Mutational analysis of a minibinder against a cupin domain-containing protein

The site on this cupin domain-containing protein mixes aromatic and aliphatic side chains with charged groups and exposed loop backbone. A binder must cover the nonpolar surface while replacing the hydrogen bonds that polar groups lose when water is displaced. All structures and binding outcomes here are computed, not measured.

Target sequence: MTNQDDVRSIRAALDSFEEHWSPRRLVSVNDYDVKVAKVQGEFTWHSHPDTDELFLVVSGSLVIQLRDGGGGGPVREVTLRPGEVFVVPRGVQHCPRADAETEIVLFEPRGTVNTGDTPSERTAQLRELD

Starting 91-residue minibinder: HHFYMTKESFEELMREAEELYEEVEEIIEEHKDEDEEFIQYAKQLLWILENAMDRLEYLYNNGGGNPERMESVIEEMREIMKKMEEVLEEQ

Backbone model:
């Protein structure tokens, strides 16, 4: 009902900015955010202790390096091509890498409950980086 | 060790994180036409910190009593903040 008039385009969103590593929130679904980003190069190793994270490639190619056991285990790689998705499980150290400019969609929980979201006032200030 | 976050502790951590965020943003702005690797790293740290701050704010406001989850997010935040301090030191 309400969202039929508020269609959001992944392509239009990606075309609206040039910055790398600067994700934009496209929509929220329940307690998840759908974000878009442009990436090139290697992201720093990190993990999310209590949330899973989905990566979807729109264009280019993304290699996700993975390391179990809190970062001490052997490195595994997963390669995503356009139209492919992968979920990094919580607690897994990972390091996405793109050798050429790659456009992605991320699907991450915001940590909000299944009922309506309360926007963070801080988020508005932190988003002026373009 | 039991971990409980008071309102004062939450607000202080968020304030510290916001200050670092702003300082790193200034470095990124000063170098927006320059060095790719250093600036890309700084942008990545901002991305991780913003996500952690959103997570902590949510957990604080929606439960407050789940110390294991909050402790894990706080540890992530402090690790990222330490890396951001290192970025500032290279300036």
């Amino acid at each position: 009902m309400t969202n039929q008039d508020d269609v959001r385009s992944i392509r239009a969103a990606l075309d609206s900015f040039e910055e790398h590593w600067s994700p934009r929130r496209l929509v929220s679904v329940n307690d998840y955010d759908v974000k878009v980003a442009k990436v090139q190069g290697e992201f720093t190793w990190h993990s999310h202790p209590d949330t899973d994270e989905l990566f979807l490639v729109v264009s280019g190619s993304l290699v996700i390096q993975l390391r179990d056991g809190g970062g001490g285990g052997p490195v595994r790689e997963v390669t995503l091509r356009p139209g492919e998705v992968f979920v990094v499980p919580r607690g897994v150290q990972h390091c996405p890498r793109a050798d050429a400019e790659t456009e992605i969609v991320l699907f991450e929980p915001r940590g909000t409950v299944n009922t309506g979201d309360t926007p963070s006032e801080r988020t508005a200030q932190l988003r002026e980086l373009d | 060790h039991h971990f409980y976050m008071t309102k004062e502790s939450f607000e202080e951590l968020m304030r510290e994180a916001e200050e670092l965020y702003e300082e790193v943003e200034e470095i990124i702005e000063e170098h927006k036409d320059e060095d790719e690797e250093f600036i890309q790293y700084a942008k990545q740290l901002l991305w991780i910190l913003e996500n952690a701050m959103d997570r902590l704010e949510y957990l604080y406001n929606n439960g407050g009593g789940n110390p294991e989850r909050m402790e894990s997010v706080i540890e992530e935040m402090r690790e990222i903040m330490k890396k951001m301090e290192e970025v500032l030191e290279e300036q």

The starting design meets the target mainly through helix 2, with further contacts from helix 3. Each step mutates the current lead, the best design so far, and is compared with it.

Step 1. Q44F replaces a helix 2 glutamine that packs against target Trp21 and Phe43 and hydrogen-bonds to the backbone of Glu42 and Thr44. Introduced into the current lead, it produces a predicted loss in binding. No reliable bound arrangement emerges, plausibly because a phenyl ring cannot supply those hydrogen bonds.

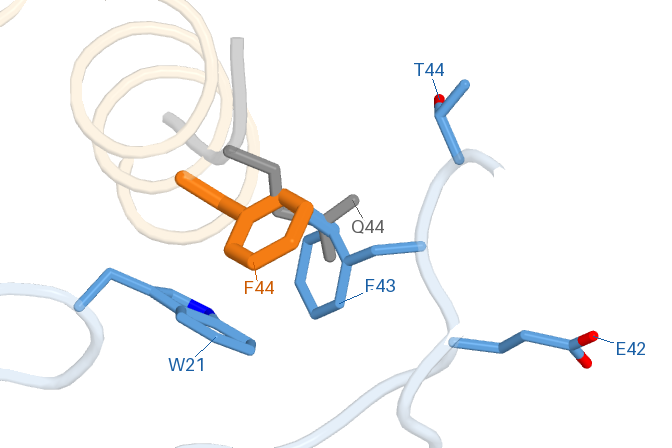
Q44F beside target Trp21, Glu42, Phe43 and Thr44, with the old side chain gray, the new one orange and target residues blue. The close-ups each come from a single predicted structure, whose polar contacts are dashed; the description keeps to bonds found in a majority of the models.

Step 2. K43D and L46I alter helix 2, where Lys43 grazes target His20 and Trp21 and Leu46 has no consistent partner. The variant's affinity is estimated to be close to that of the current lead. Asp43 forms a salt bridge with target Arg127 and Ile46 rests against it, but these additions bring no net benefit and neither mutation is kept.

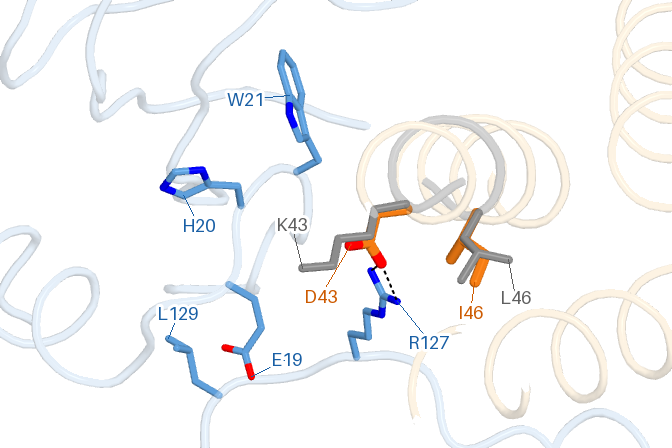
K43D and L46I with target His20, Trp21 and Arg127.

Step 3. Q40M and Q44W replace two glutamines that contact target Trp21, the second also bonding to the target's backbone. The predicted verdict is detrimental. The model cannot place the binder with confidence. Losing the Gln44 amide may again be responsible, although the two effects cannot be separated.

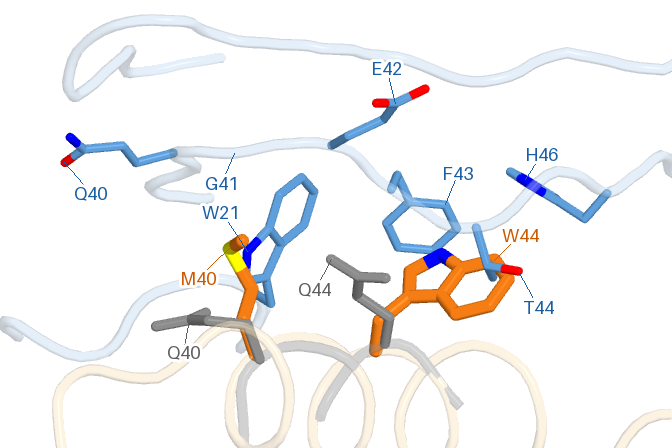
Q40M and Q44W, laid onto the earlier design's pose, near target Trp21, Phe43 and Thr44.

Step 4. E18A removes a helix 1 glutamate with no stable contact, and E50G removes a helix 2 glutamate lying against target Leu126. Together they produce a predicted gain in binding. Ala18 packs against target Thr123, Gly50 just reaches Val113 and Asn114, and binder Met14 now covers Leu126. Smaller, uncharged residues may let both helices settle closer, though neither mutation can be credited alone. Both are carried forward.

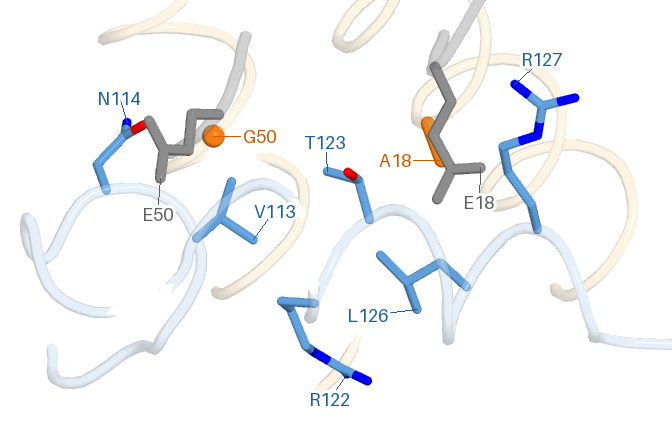
E18A and E50G with target Val113, Asn114, Thr123 and Leu126.

Step 5. Q44R puts a longer, positive side chain in place of the glutamine bonded to target Glu42 and Thr44. The variant's affinity is estimated to be far lower than that of the current lead. No dependable complex is obtained. Arginine can donate hydrogen bonds, so length and geometry probably matter too.

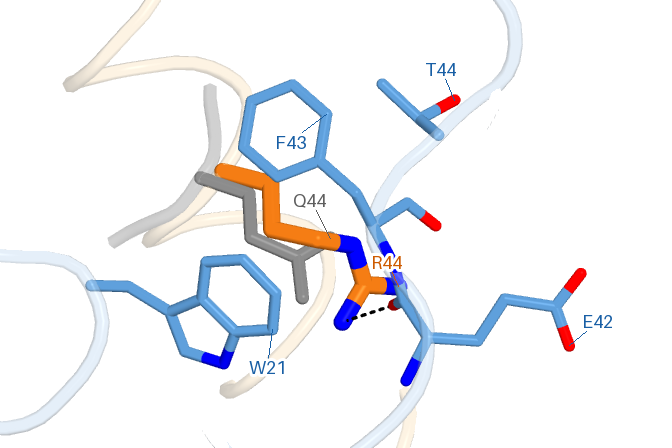
Q44R with target Trp21, Glu42, Phe43 and Thr44.

Step 6. Q44D replaces the same glutamine, while E76D shortens a helix 3 residue that brushes target Ser47, His48 and Pro49. The predicted verdict is strongly detrimental. The binder's placement is again uncertain. Asp44 is shorter and lacks a side-chain donor, making it the likelier cause, but it is not tested alone.

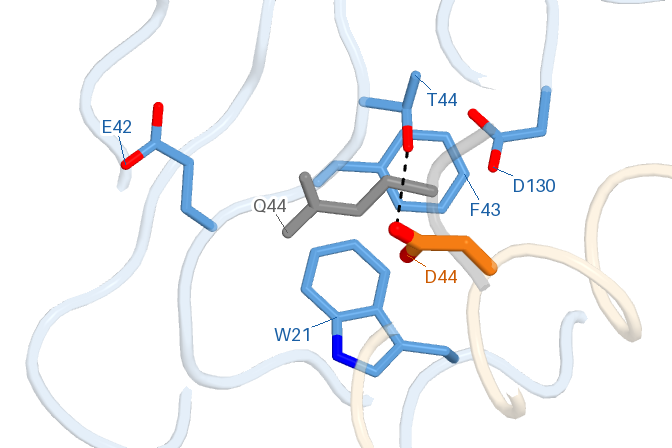
Q44D with target Trp21, Glu42, Phe43 and Thr44.

Step 7. E8K reverses the charge of a helix 1 residue with no lasting target contact. Introduced into the current lead, it produces a predicted gain in binding. Lys8 also makes no lasting contact, although binder Tyr58 now meets target Asp31. The contacts offer no direct explanation, but weaker long-range repulsion between two acidic proteins is possible. The mutation is kept.

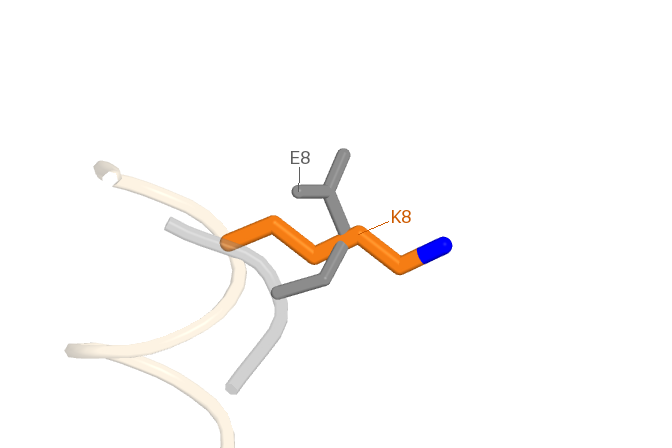
E8K, with no target residue close enough to be drawn.

Step 8. K43N shortens a lysine that now lies against target Trp21. The variant's affinity is estimated to be far below that of the current lead. Asn43 still touches Trp21, so local contacts do not explain the drop. On helix 1, binder Tyr21 loses target Val113 and Asn114, and Arg15 loses Arg127, suggesting a wider shift.

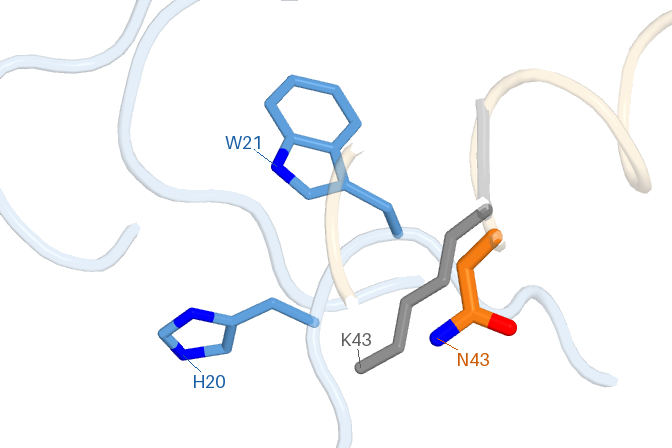
K43N with target His20 and Trp21.

Step 9. K43M replaces that lysine on Trp21, and D54Q replaces a helix 2 aspartate that packs along the target's Arg110 to Val113 loop and bonds to the backbone of Thr112 and Val113. The predicted verdict is detrimental. Met43 retains Trp21. Gln54 keeps the Val113 bond and reaches target Lys35 but loses Thr112, and the same helix 1 contacts disappear. Glutamine may be too long here, though either mutation could be responsible.

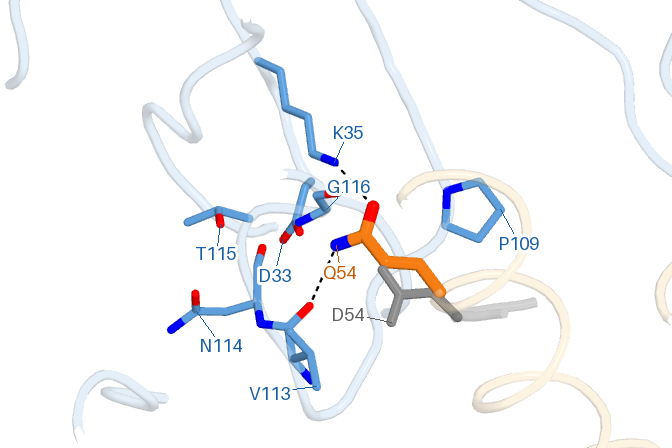
D54Q with target Lys35, Pro109, Val113 and Asn114.

Step 10. V73Y enlarges a helix 3 valine at the fringe of target Pro49 and Asp50. It produces a predicted loss in binding relative to the current lead. Tyr73 packs against both and hydrogen-bonds to Asp50, yet binder Arg15 and Tyr21 lose contacts. The bulky ring may tilt the binder at the expense of helix 1.

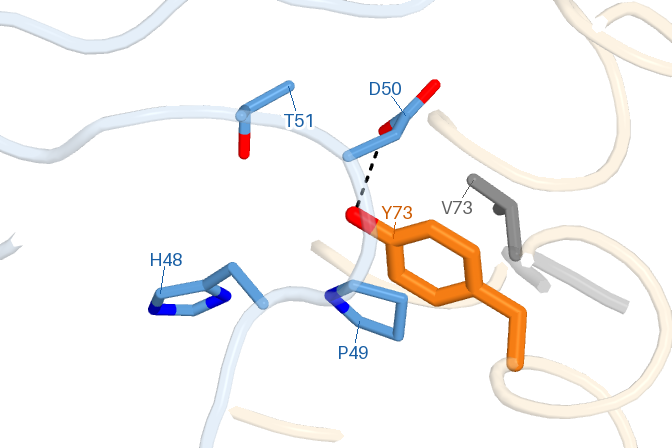
V73Y with target His48, Pro49, Asp50 and Thr51.

Step 11. Q44T puts a short, branched polar residue in place of the glutamine that spans target Trp21, Phe43 and the adjacent backbone. The variant's affinity is estimated to be lower than that of the current lead. The new threonine keeps both aromatic contacts but neither hydrogen bond, which suggests that packing alone is insufficient here.

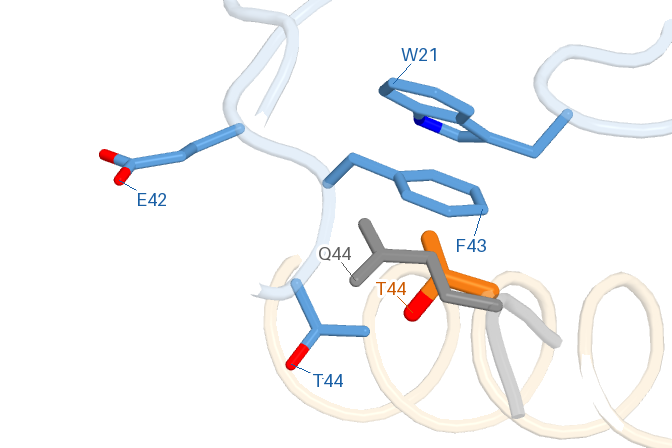
Q44T with target Trp21, Glu42, Phe43 and Thr44.

Step 12. L59K changes a helix 2 leucine that only skims target Asp50. The predicted verdict is strongly detrimental. Lys59 forms a salt bridge with Asp50, while binder Arg15 and Tyr21 lose contacts. Leucine may support the binder's own fold, and binder Arg69 already pairs with Asp50, so another cation may add little.

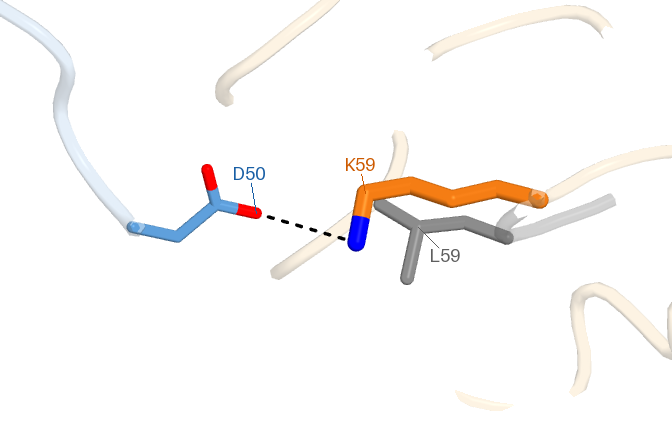
L59K with target Asp50.

Step 13. D54W replaces the aspartate bonded to the backbone of target Thr112 and Val113. Introduced into the current lead, it produces a predicted loss in binding. Trp54 lies against the loop and Arg122 but makes neither bond. Its bulk apparently cannot compensate for the missing polar fit.

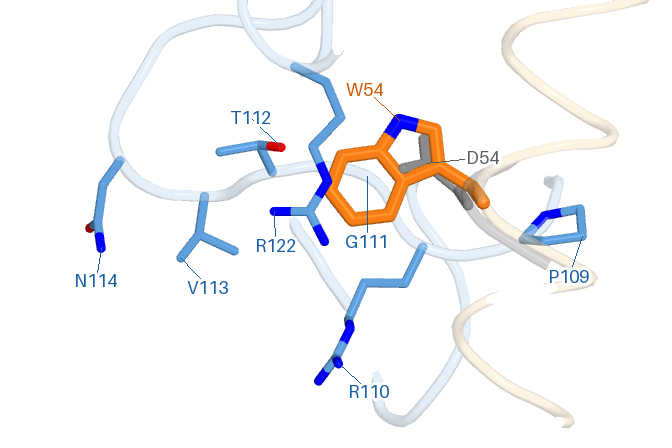
D54W with target Arg110, Gly111, Thr112, Val113 and Arg122.

Step 14. N51G removes a helix 2 side chain that hydrogen-bonds to target Glu108 and Asn114 and packs against Glu108 and Pro109. The variant's affinity is estimated to fall below that of the current lead. Gly51 has no persistent contact. The lost bonds probably account for this, and glycine may also loosen the helix.

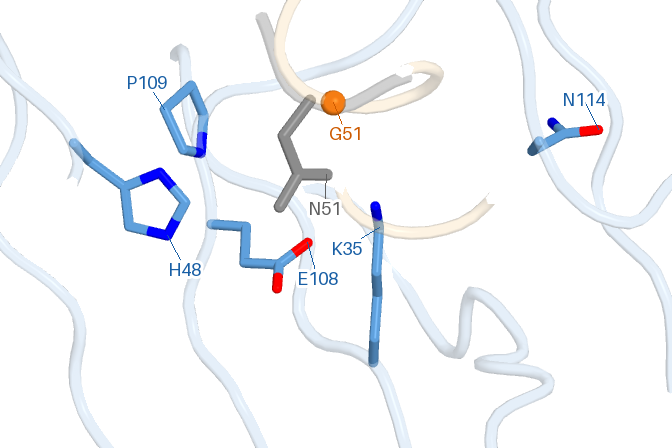
N51G with target Lys35, Glu108, Pro109 and Asn114.

Step 15. A18D changes the alanine nestled against target Thr123, Leu126 and Arg127, while R69Q removes a helix 3 salt bridge to target Asp50. The predicted verdict is detrimental. Asp18 makes no steady contact, binder Met14 leaves Leu126, and Gln69 touches Asp50 without pairing charges. Disrupted helix 1 packing and the lost salt bridge could each contribute.

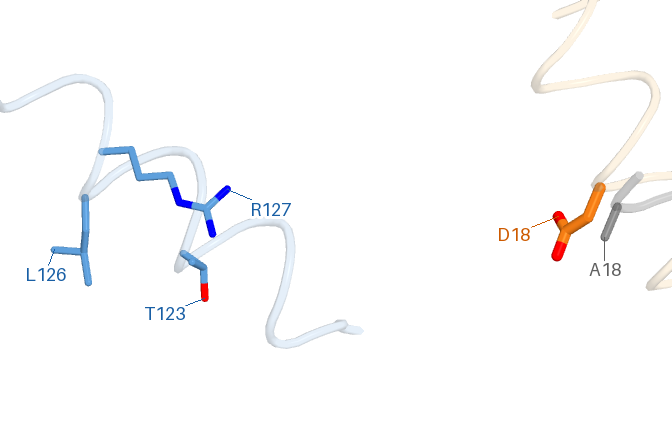
A18D with target Thr123, Leu126 and Arg127.

Step 16. D54N exchanges the aspartate bonded to target Thr112 and Val113 for a neutral amide of similar size. Introduced into the current lead, it produces a large predicted gain in binding. Asn54 keeps both backbone bonds and adds one to Pro109. Binder Asn51 gains a bond to target Lys35 and Glu25 pairs with target Arg122, although Met14, Arg15 and Ala18 give up contacts. Asparagine probably fits because it can donate as well as accept hydrogen bonds, without the extra length of glutamine or bulk of tryptophan. The mutation is kept.

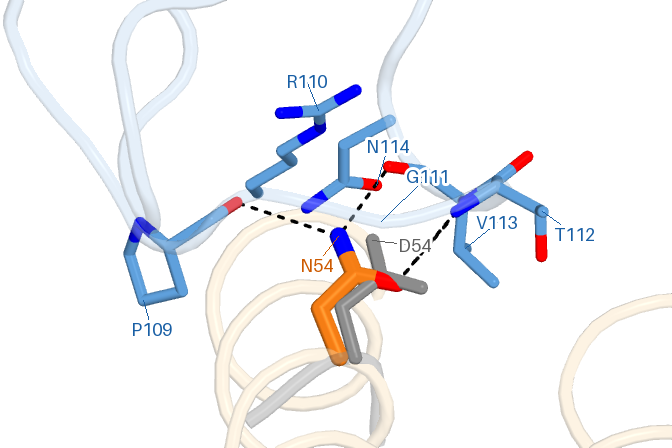
D54N with the target loop from Pro109 to Asn114.

Step 17. Q40D and K43N alter two residues resting on target Trp21, with Lys43 now also bonded to the His20 backbone. The variant's affinity is estimated to be lower than that of the current lead. These local contacts survive and so do not explain the result. Elsewhere, binder Tyr41 leaves target Thr44, and Asn51 loses its bonds to Lys35 and Glu108.

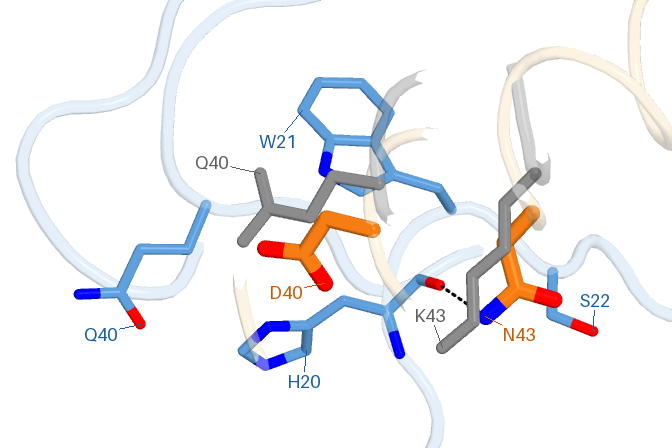
Q40D and K43N with target His20 and Trp21.

The best design overall comes from step 16 and carries E8K, E18A, E50G and D54N. Its interface is modelled with confidence, and its predicted binding is far better than that of the starting design.

Final sequence: HHFYMTKKSFEELMREAAELYEEVEEIIEEHKDEDEEFIQYAKQLLWILGNAMNRLEYLYNNGGGNPERMESVIEEMREIMKKMEEVLEEQ

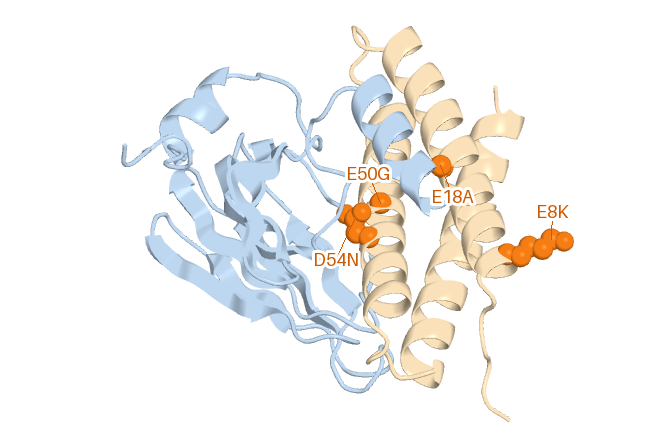
The final complex, with the target pale blue, the binder pale orange and side chains that differ from the start as orange spheres.

The predictions favor a binder whose helix 2 presents amides of the right length: Gln44 for the backbone of target Glu42 and Thr44, Asn51 for Lys35, Glu108 and Asn114, and Asn54 for the loop from Pro109 to Val113. Binder Trp47 and Ile48, never varied, cover the nonpolar surface around target Phe43. Lysine is favored at binder positions 8 and 43, for uncertain reasons, although aspartate at 43 alongside L46I makes no net difference in the starting design. Small residues at 18 and 50 are favored as a pair. At the edges, binder Arg55 and Arg69 pair with target Asp50, and Glu25 with Arg122.

The predictions argue against replacing Gln44, removing the Asn51 side chain, placing bulky aromatics at 54 or 73, and trading Leu59 for lysine. An added salt bridge or ring contact is not reliably favorable, whereas well-fitted hydrogen bonds to the target's backbone appear to matter most.